Designing a minibinder against an Enterococcus sigma factor

The target was a sigma-70 family RNA polymerase sigma factor from Enterococcus, possibly a single domain of it.

Target sequence: MKFLNNSIRIVDPLLFNALSQLKENKRQIILLFYFCGFNDREIAELNHMSISGVWYQRQVAIKEMRRYLEGKHYE

Starting binder sequence: MPVLEREIDGKTYEFFYPEIIPQGTYKRVIVKYKEDGEEYTKTYIYNKNTKKFESEDDLDEDDRKEILLFLELQQ

Here is the predicted structure of the unmutated complex.
């Protein structure tokens, strides 16, 4: 699966699926922040959001990924 | 098996799941990398209270954010 930054490939299936189950806006925020070097301010400008809104969505996305990974145990 | 792959200037970089070892206020984070087939390991010290690395090795910003993701997912 390709994400917004085509220079990065997610190879691990657990991480890939955890990202894939996020809604598009949350998935984009995670990819931009953690893998593409964007901060919350830059993401806010890209998405026409407040900085605090981006931060909040990023925290929600992390909780969703964590819950997914807790339910799927590493195999 | 790597978690993700990057290509930079024609070179392939592979990032593996960090080994995260709790040590009271800190976590020891051991990360294996592969750069064009050459493996190396770096060890970082993460302070849970400040949410900052007190790494024994140099830590570039891209690696910091990738490692931070896994620290946050392991909560």
């Amino acid at each position: 699966m390709k994400f917004l930054n085509n220079s990065i490939r997610i190879v691990d299936p657990l991480l890939f699926n955890a990202l894939s189950q996020l809604k598009e806006n949350k998935r984009q925020i995670i990819l931009l922040f953690y893998f593409c070097g964007f901060n919350d301010r830059e993401i806010a400008e890209l998405n026409h959001m407040s900085i605090s809104g981006v931060w909040y969505q990023r925290q929600v996305a992390i909780k969703e990924m964590r819950r997914y990974l807790e339910g799927k145990h590493y195999e | 098996m790597p978690v993700l792959e990057r290509e930079i200037d024609g070179k392939t970089y592979e990032f593996f799941y960090p080994e995260i070892i709790p040590q009271g206020t800190y976590k020891r984070v051991i990360v294996k990398y592969k750069e064009d087939g050459e493996e190396y390991t770096k060890t970082y010290i993460y302070n849970k209270n400040t949410k900052k690395f007190e790494s024994e090795d140099d830590l570039d910003e891209d690696d910091r954010k990738e490692i931070l993701l896994f620290l946050e997912l392991q909560q």

All structures and binding outcomes described here were predicted by computation rather than measured.

Introducing p.Glu5Arg into the starting binder greatly lowered its predicted affinity. Glu5, in the binder's first strand, had formed a backbone hydrogen bond with target Arg9 and rested against target Val11. The swap reversed a charge near that arginine, but the variant could not be placed reliably on the target, so the cause of the loss remained uncertain. The starting design stayed the running best.

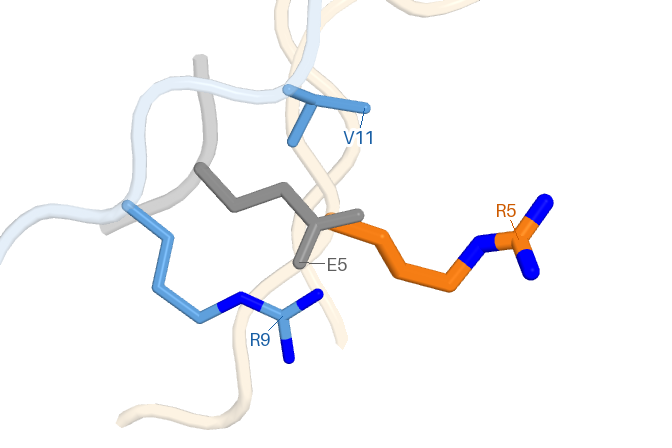
The p.Glu5Arg variant laid onto the earlier design's pose, with the old side chain in gray, the new one in orange, and target Arg9 and Val11 in blue. Each close-up shows one of several predicted models, with close polar atoms joined by dashes; a bond that most other predictions lack is treated as absent in the text.

Swapping in p.Arg6Phe left a weaker predicted binder, and the swap was dropped. In the first strand, Arg6 had lain against target Ile8 and donated a hydrogen bond to the backbone of target Phe35. Phenylalanine kept the Ile8 contact, but its ring has no donor group, and the missing bond may have contributed to the loss.

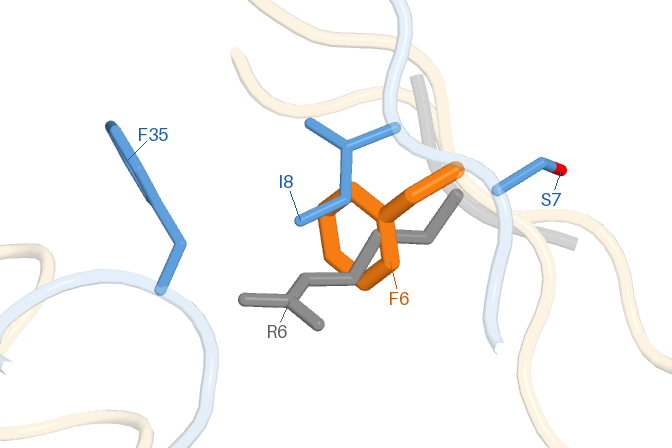
The p.Arg6Phe swap with target Ser7, Ile8 and Phe35.

The predicted affinity of the p.Glu7Val design came out about even with the running best, which was retained. Both glutamate and valine at this first-strand position bonded to target Ser7, backbone to backbone. Such a bond uses no side-chain atoms, which probably explained the tolerance.

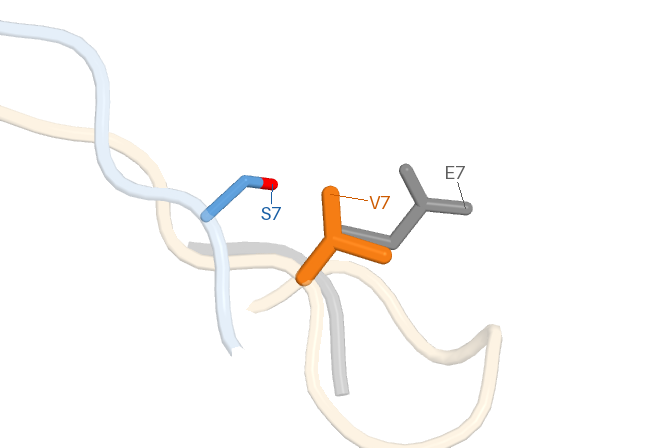
The p.Glu7Val swap with target Ser7.

The p.Val3His swap amounted to a large loss for predicted binding and was discarded. Val3, early in the first strand, had made backbone hydrogen bonds with target Val11 and Asp12 and packed against the latter. The histidine variant gave no dependable bound structure. Valine's branched side chain favors an extended strand, so a larger, more polar ring may have disturbed the pairing.

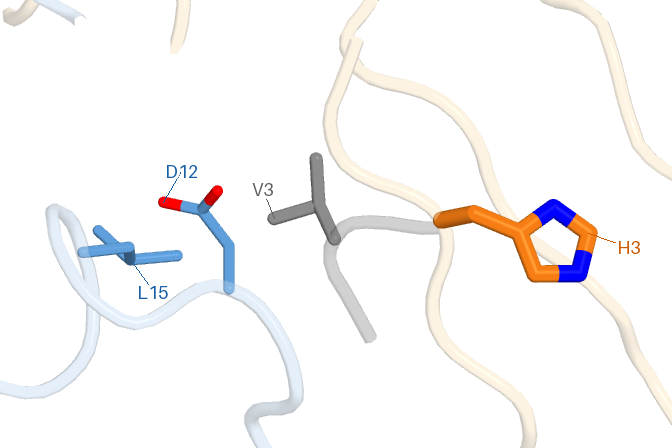
The p.Val3His variant laid onto the earlier design's pose, with target Asp12 and Leu15.

With p.Leu69Phe, the binder's modelled grip tightened. Leu69, in the binder's helix, had contacted target Tyr34 and Phe35. Phenylalanine kept both and also reached target Leu15, Ile30, Ile62 and Met65. The larger ring apparently filled a hydrophobic pocket among the target's helices that leucine had only partly occupied. This design became the running best.

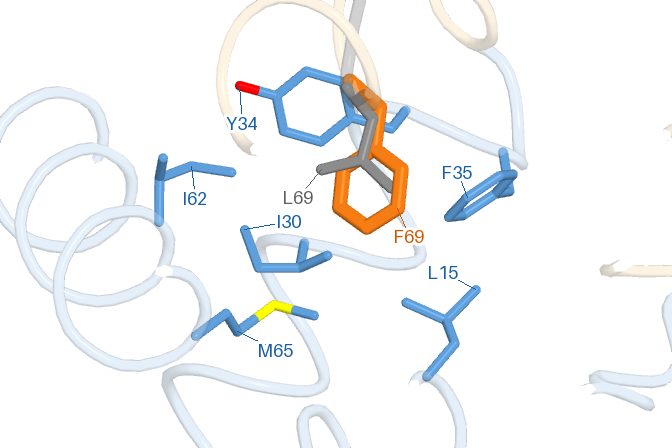
The p.Leu69Phe swap with target Leu15, Ile30, Tyr34, Phe35, Ile62 and Met65.

Introducing p.Leu73Gly sharply lowered predicted affinity. Near the end of the binder's helix, Leu73 had nestled against target Ile62, Met65 and Leu69. Glycine only grazed target Arg66 and Leu69, and binder Glu72 also lost its packing against target Tyr34. Removing the side chain probably uncovered a hydrophobic patch, and glycine's flexibility may have weakened the helix too. Leu73 was kept.

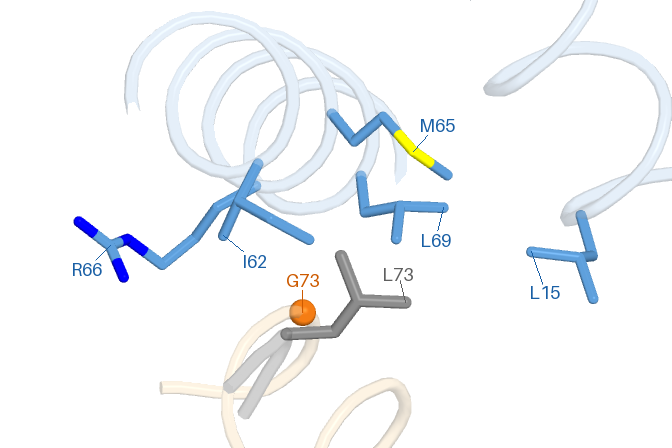
The p.Leu73Gly swap with target Leu15, Ile62, Met65, Arg66 and Leu69.

Swapping in p.Glu5Arg/p.Glu7Ser left a binder predicted to be about as good as the running best. Binder Glu5 had by now formed a salt bridge with target Arg9. Arginine gave this up but preserved the backbone bond and the contact with target Val11, which binder Pro2 also joined. The new serine maintained the backbone bond to target Ser7. Arg5 was therefore tolerated here despite its earlier cost, although the contacts did not show whether the serine or Phe69 made the difference. Neither swap was carried forward.

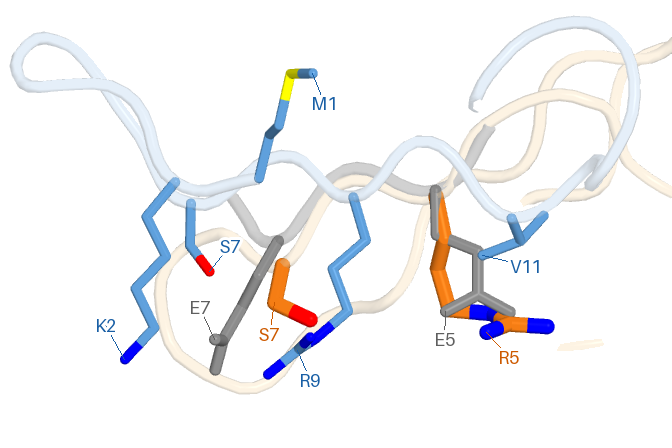
The p.Glu5Arg/p.Glu7Ser swaps with target Met1, Lys2, Ser7, Arg9 and Val11.

The p.Leu4Ile swap made little difference to predicted binding and was not adopted. From the first strand, Leu4 had touched target Ile10 and Phe35. Isoleucine touched target Ile8 and Phe35, while binder Pro2 gained a contact with target Val11. A hydrophobic side chain of equal size seemed to trade one nonpolar neighbor for another.

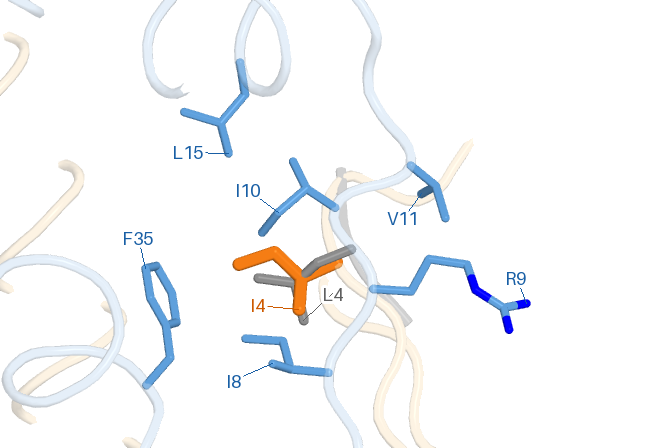
The p.Leu4Ile swap with target Ile8, Arg9, Ile10, Val11, Leu15 and Phe35.

The modelled grip of the p.Asp62Phe/p.Glu72Asp design was tighter than that of the running best. In the binder's helix, Asp62 had only brushed target Tyr34 and Gly37, whereas phenylalanine settled against target Phe35 and Cys36. The shorter Asp72 preserved the hydrogen bond to target Tyr34 and the backbone bond to target Arg66, while its packing shifted from Tyr34 to target Ile62. Binder Phe69 lost touch with target Ile30. Added nonpolar contact or a better-fitting acid could have helped, but neither swap was tested alone. Both entered the running best.

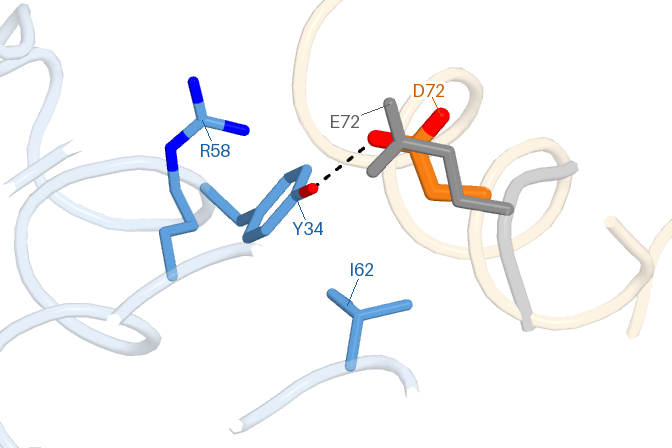
The p.Glu72Asp swap with target Tyr34, Arg58 and Ile62.

Introducing p.Glu66Phe into the helix raised predicted affinity, and this design became the running best. The contacts did not explain the gain. Glu66 had packed against target Phe35, while phenylalanine merely skimmed target Tyr34 and Phe35. Moreover, binder Arg6 lost its hydrogen bond to the Phe35 backbone, and binder Phe62 and Phe70 lost their packing against target Cys36 and Leu15, respectively. The Arg6 bond was evidently dispensable in this setting.

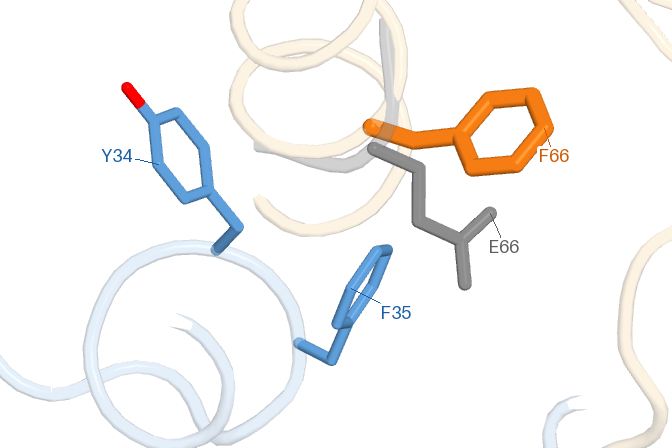
The p.Glu66Phe swap with target Tyr34 and Phe35.

Swapping in p.Leu59Ile left predicted binding about equally strong, and the running best stood. Neither side chain made a lasting contact with the target from this binder loop, so exchanging such similar residues probably had little effect on the interface.

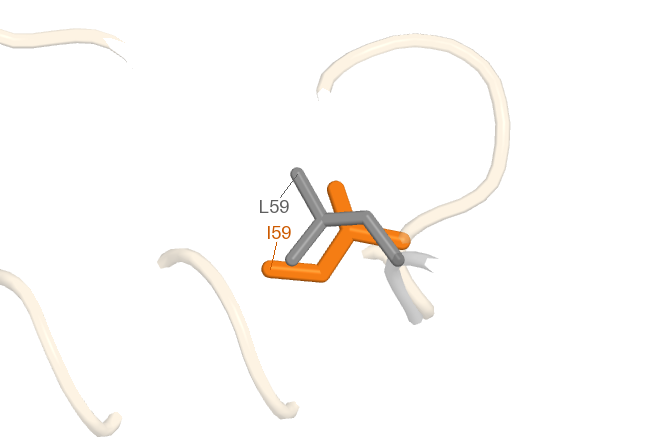
The p.Leu59Ile swap, with no target residue close enough to be drawn.

The computed affinity of the p.Phe15Glu design came out behind the running best, so Phe15 stayed. Neither residue at this second-strand position contacted the target steadily, yet binder Val3 lost its packing against target Asp12 and Leu15. The effect was presumably indirect: replacing an aromatic ring with a charge may have unsettled the fold that supported the first strand.

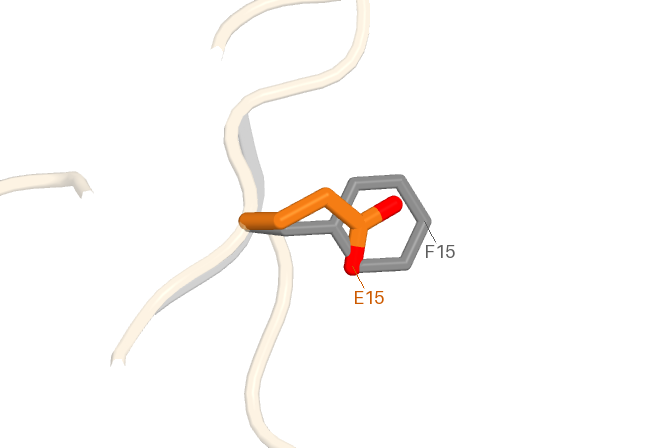
The p.Phe15Glu swap, with no target residue near enough to appear.

The p.Phe69Trp/p.Phe70Leu pair was a large loss for predicted binding and was discarded. In the helix, Trp69 retained contacts with target Leu15, Tyr34, Phe35 and Met65 but exchanged Ile62 for Ile10. Leu70, like Phe70, scarcely reached target Leu15. Binder Tyr17 gained packing on that leucine, while binder Val3 lost its packing there and on target Asp12, and binder Leu73 lost a backbone bond to target Arg66. The bulky indole may have shifted the binder, though the blame could not be assigned to either swap alone.

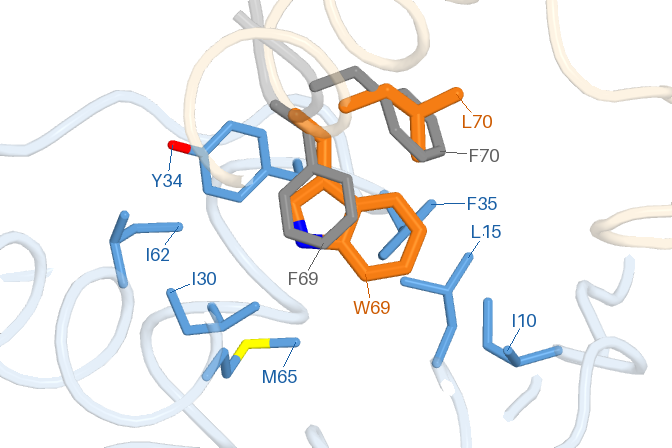
The p.Phe69Trp/p.Phe70Leu swaps with target Ile10, Leu15, Ile30, Tyr34, Phe35, Ile62 and Met65.

With p.Asp9Asn, the modelled grip neither tightened nor loosened appreciably. Asp9, in a binder loop, had no persistent partner on the target, and asparagine made only glancing contact with target Asn5. The charge at this peripheral site appeared to matter little, and the running best was unchanged.

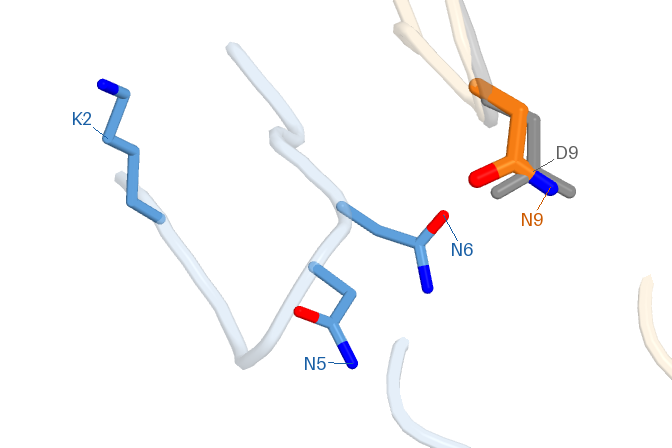
The p.Asp9Asn swap with target Lys2, Asn5 and Asn6.

Introducing p.Leu4Gln greatly lowered predicted affinity, and the swap was dropped. In the running best, Leu4 lay against target Ile8, Ile10 and Phe35, of which glutamine kept only Phe35. Binder Val3 also lost its packing against target Asp12 and Leu15. Binder Arg6 regained its bond to the Phe35 backbone and binder Phe62 its contact with target Cys36, but these did not compensate. A polar amide was probably ill suited to so hydrophobic a site.

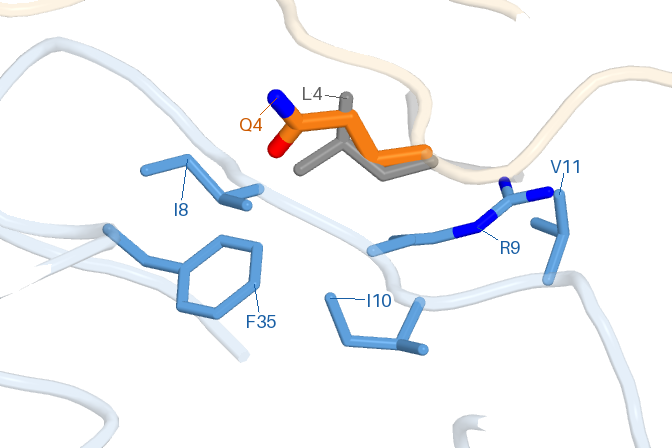
The p.Leu4Gln swap with target Ile8, Arg9, Ile10, Val11 and Phe35.

Swapping in p.Leu4Ala left a weaker predicted binder, so leucine again stayed. Alanine touched target Ile8 but no longer reached Ile10 or Phe35. The penalty was smaller than with glutamine, suggesting that underfilling this site cost less than placing a polar group in it.

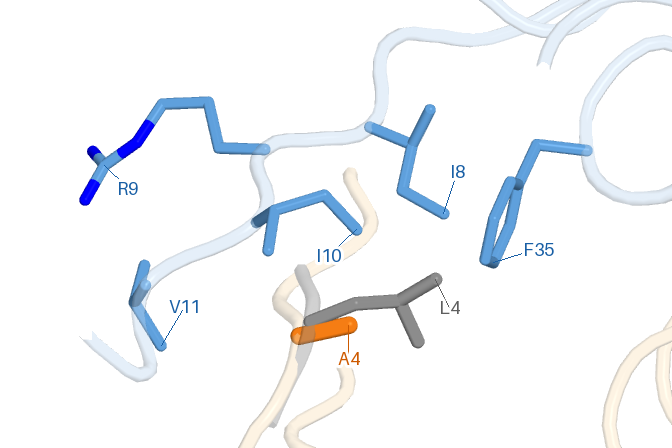
The p.Leu4Ala swap with target Ile8, Arg9, Ile10, Val11 and Phe35.

The predicted affinity of the p.Leu4Ile/p.Glu14Leu design came out roughly level with the running best, and neither swap was kept. Ile4 held on to target Ile10 and Phe35 but not Ile8, and binder Glu5 lost its packing against target Val11. Position 14, in the binder's second strand, had no stable target contact before or after. The result fitted the earlier tolerance of isoleucine at position 4.

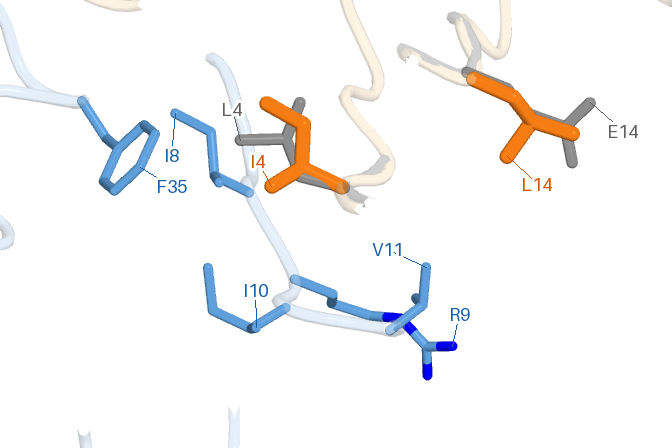
The p.Leu4Ile/p.Glu14Leu design with target Ile8, Arg9, Ile10, Val11 and Phe35.

The best design overall was p.Asp62Phe/p.Glu66Phe/p.Leu69Phe/p.Glu72Asp. It was predicted to bind far better than the starting design, and its interface was modelled with confidence.

Final binder sequence: MPVLEREIDGKTYEFFYPEIIPQGTYKRVIVKYKEDGEEYTKTYIYNKNTKKFESEDDLDEFDRKFILFFLDLQQ

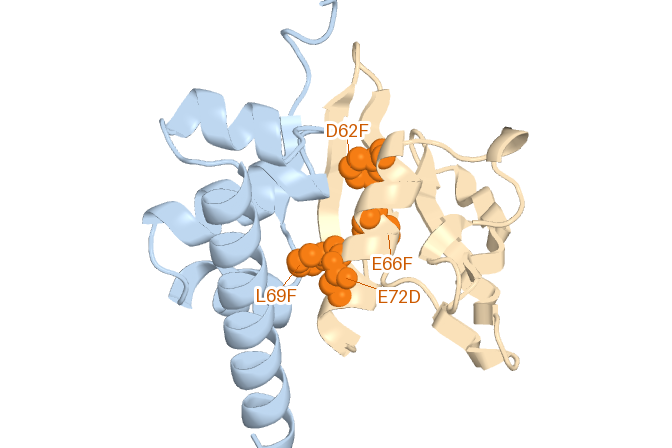
The whole final complex, with the target in pale blue, the binder in pale orange, and the side chains that differ from the start as orange spheres.

Taken together, the predictions favored a binder that paired one strand with the target's Ser7 to Asp12 segment and laid a helix across the surface around target Tyr34 and Phe35. In the binder's strand, they favored valine at position 3, leucine or isoleucine at position 4 to fill the hydrophobic site by target Ile8, Ile10 and Phe35, and arginine over phenylalanine at position 6. Glutamate was the safer choice at position 5, while position 7, which bonded through its backbone, accepted varied side chains.

In the binder's helix, the predictions favored phenylalanine at position 69 and a substantial hydrophobic side chain such as leucine at 73, both near target Met65. They also favored Phe62 together with Asp72, and Phe66 for reasons that remained unclear. Binder Tyr17, Lys65 and Leu68 supplied further contacts but were never varied. The changes to avoid were histidine at 3, a small or polar residue at 4, glycine at 73, Trp69 combined with Leu70, and glutamate in place of Phe15, even though that residue lay outside the interface.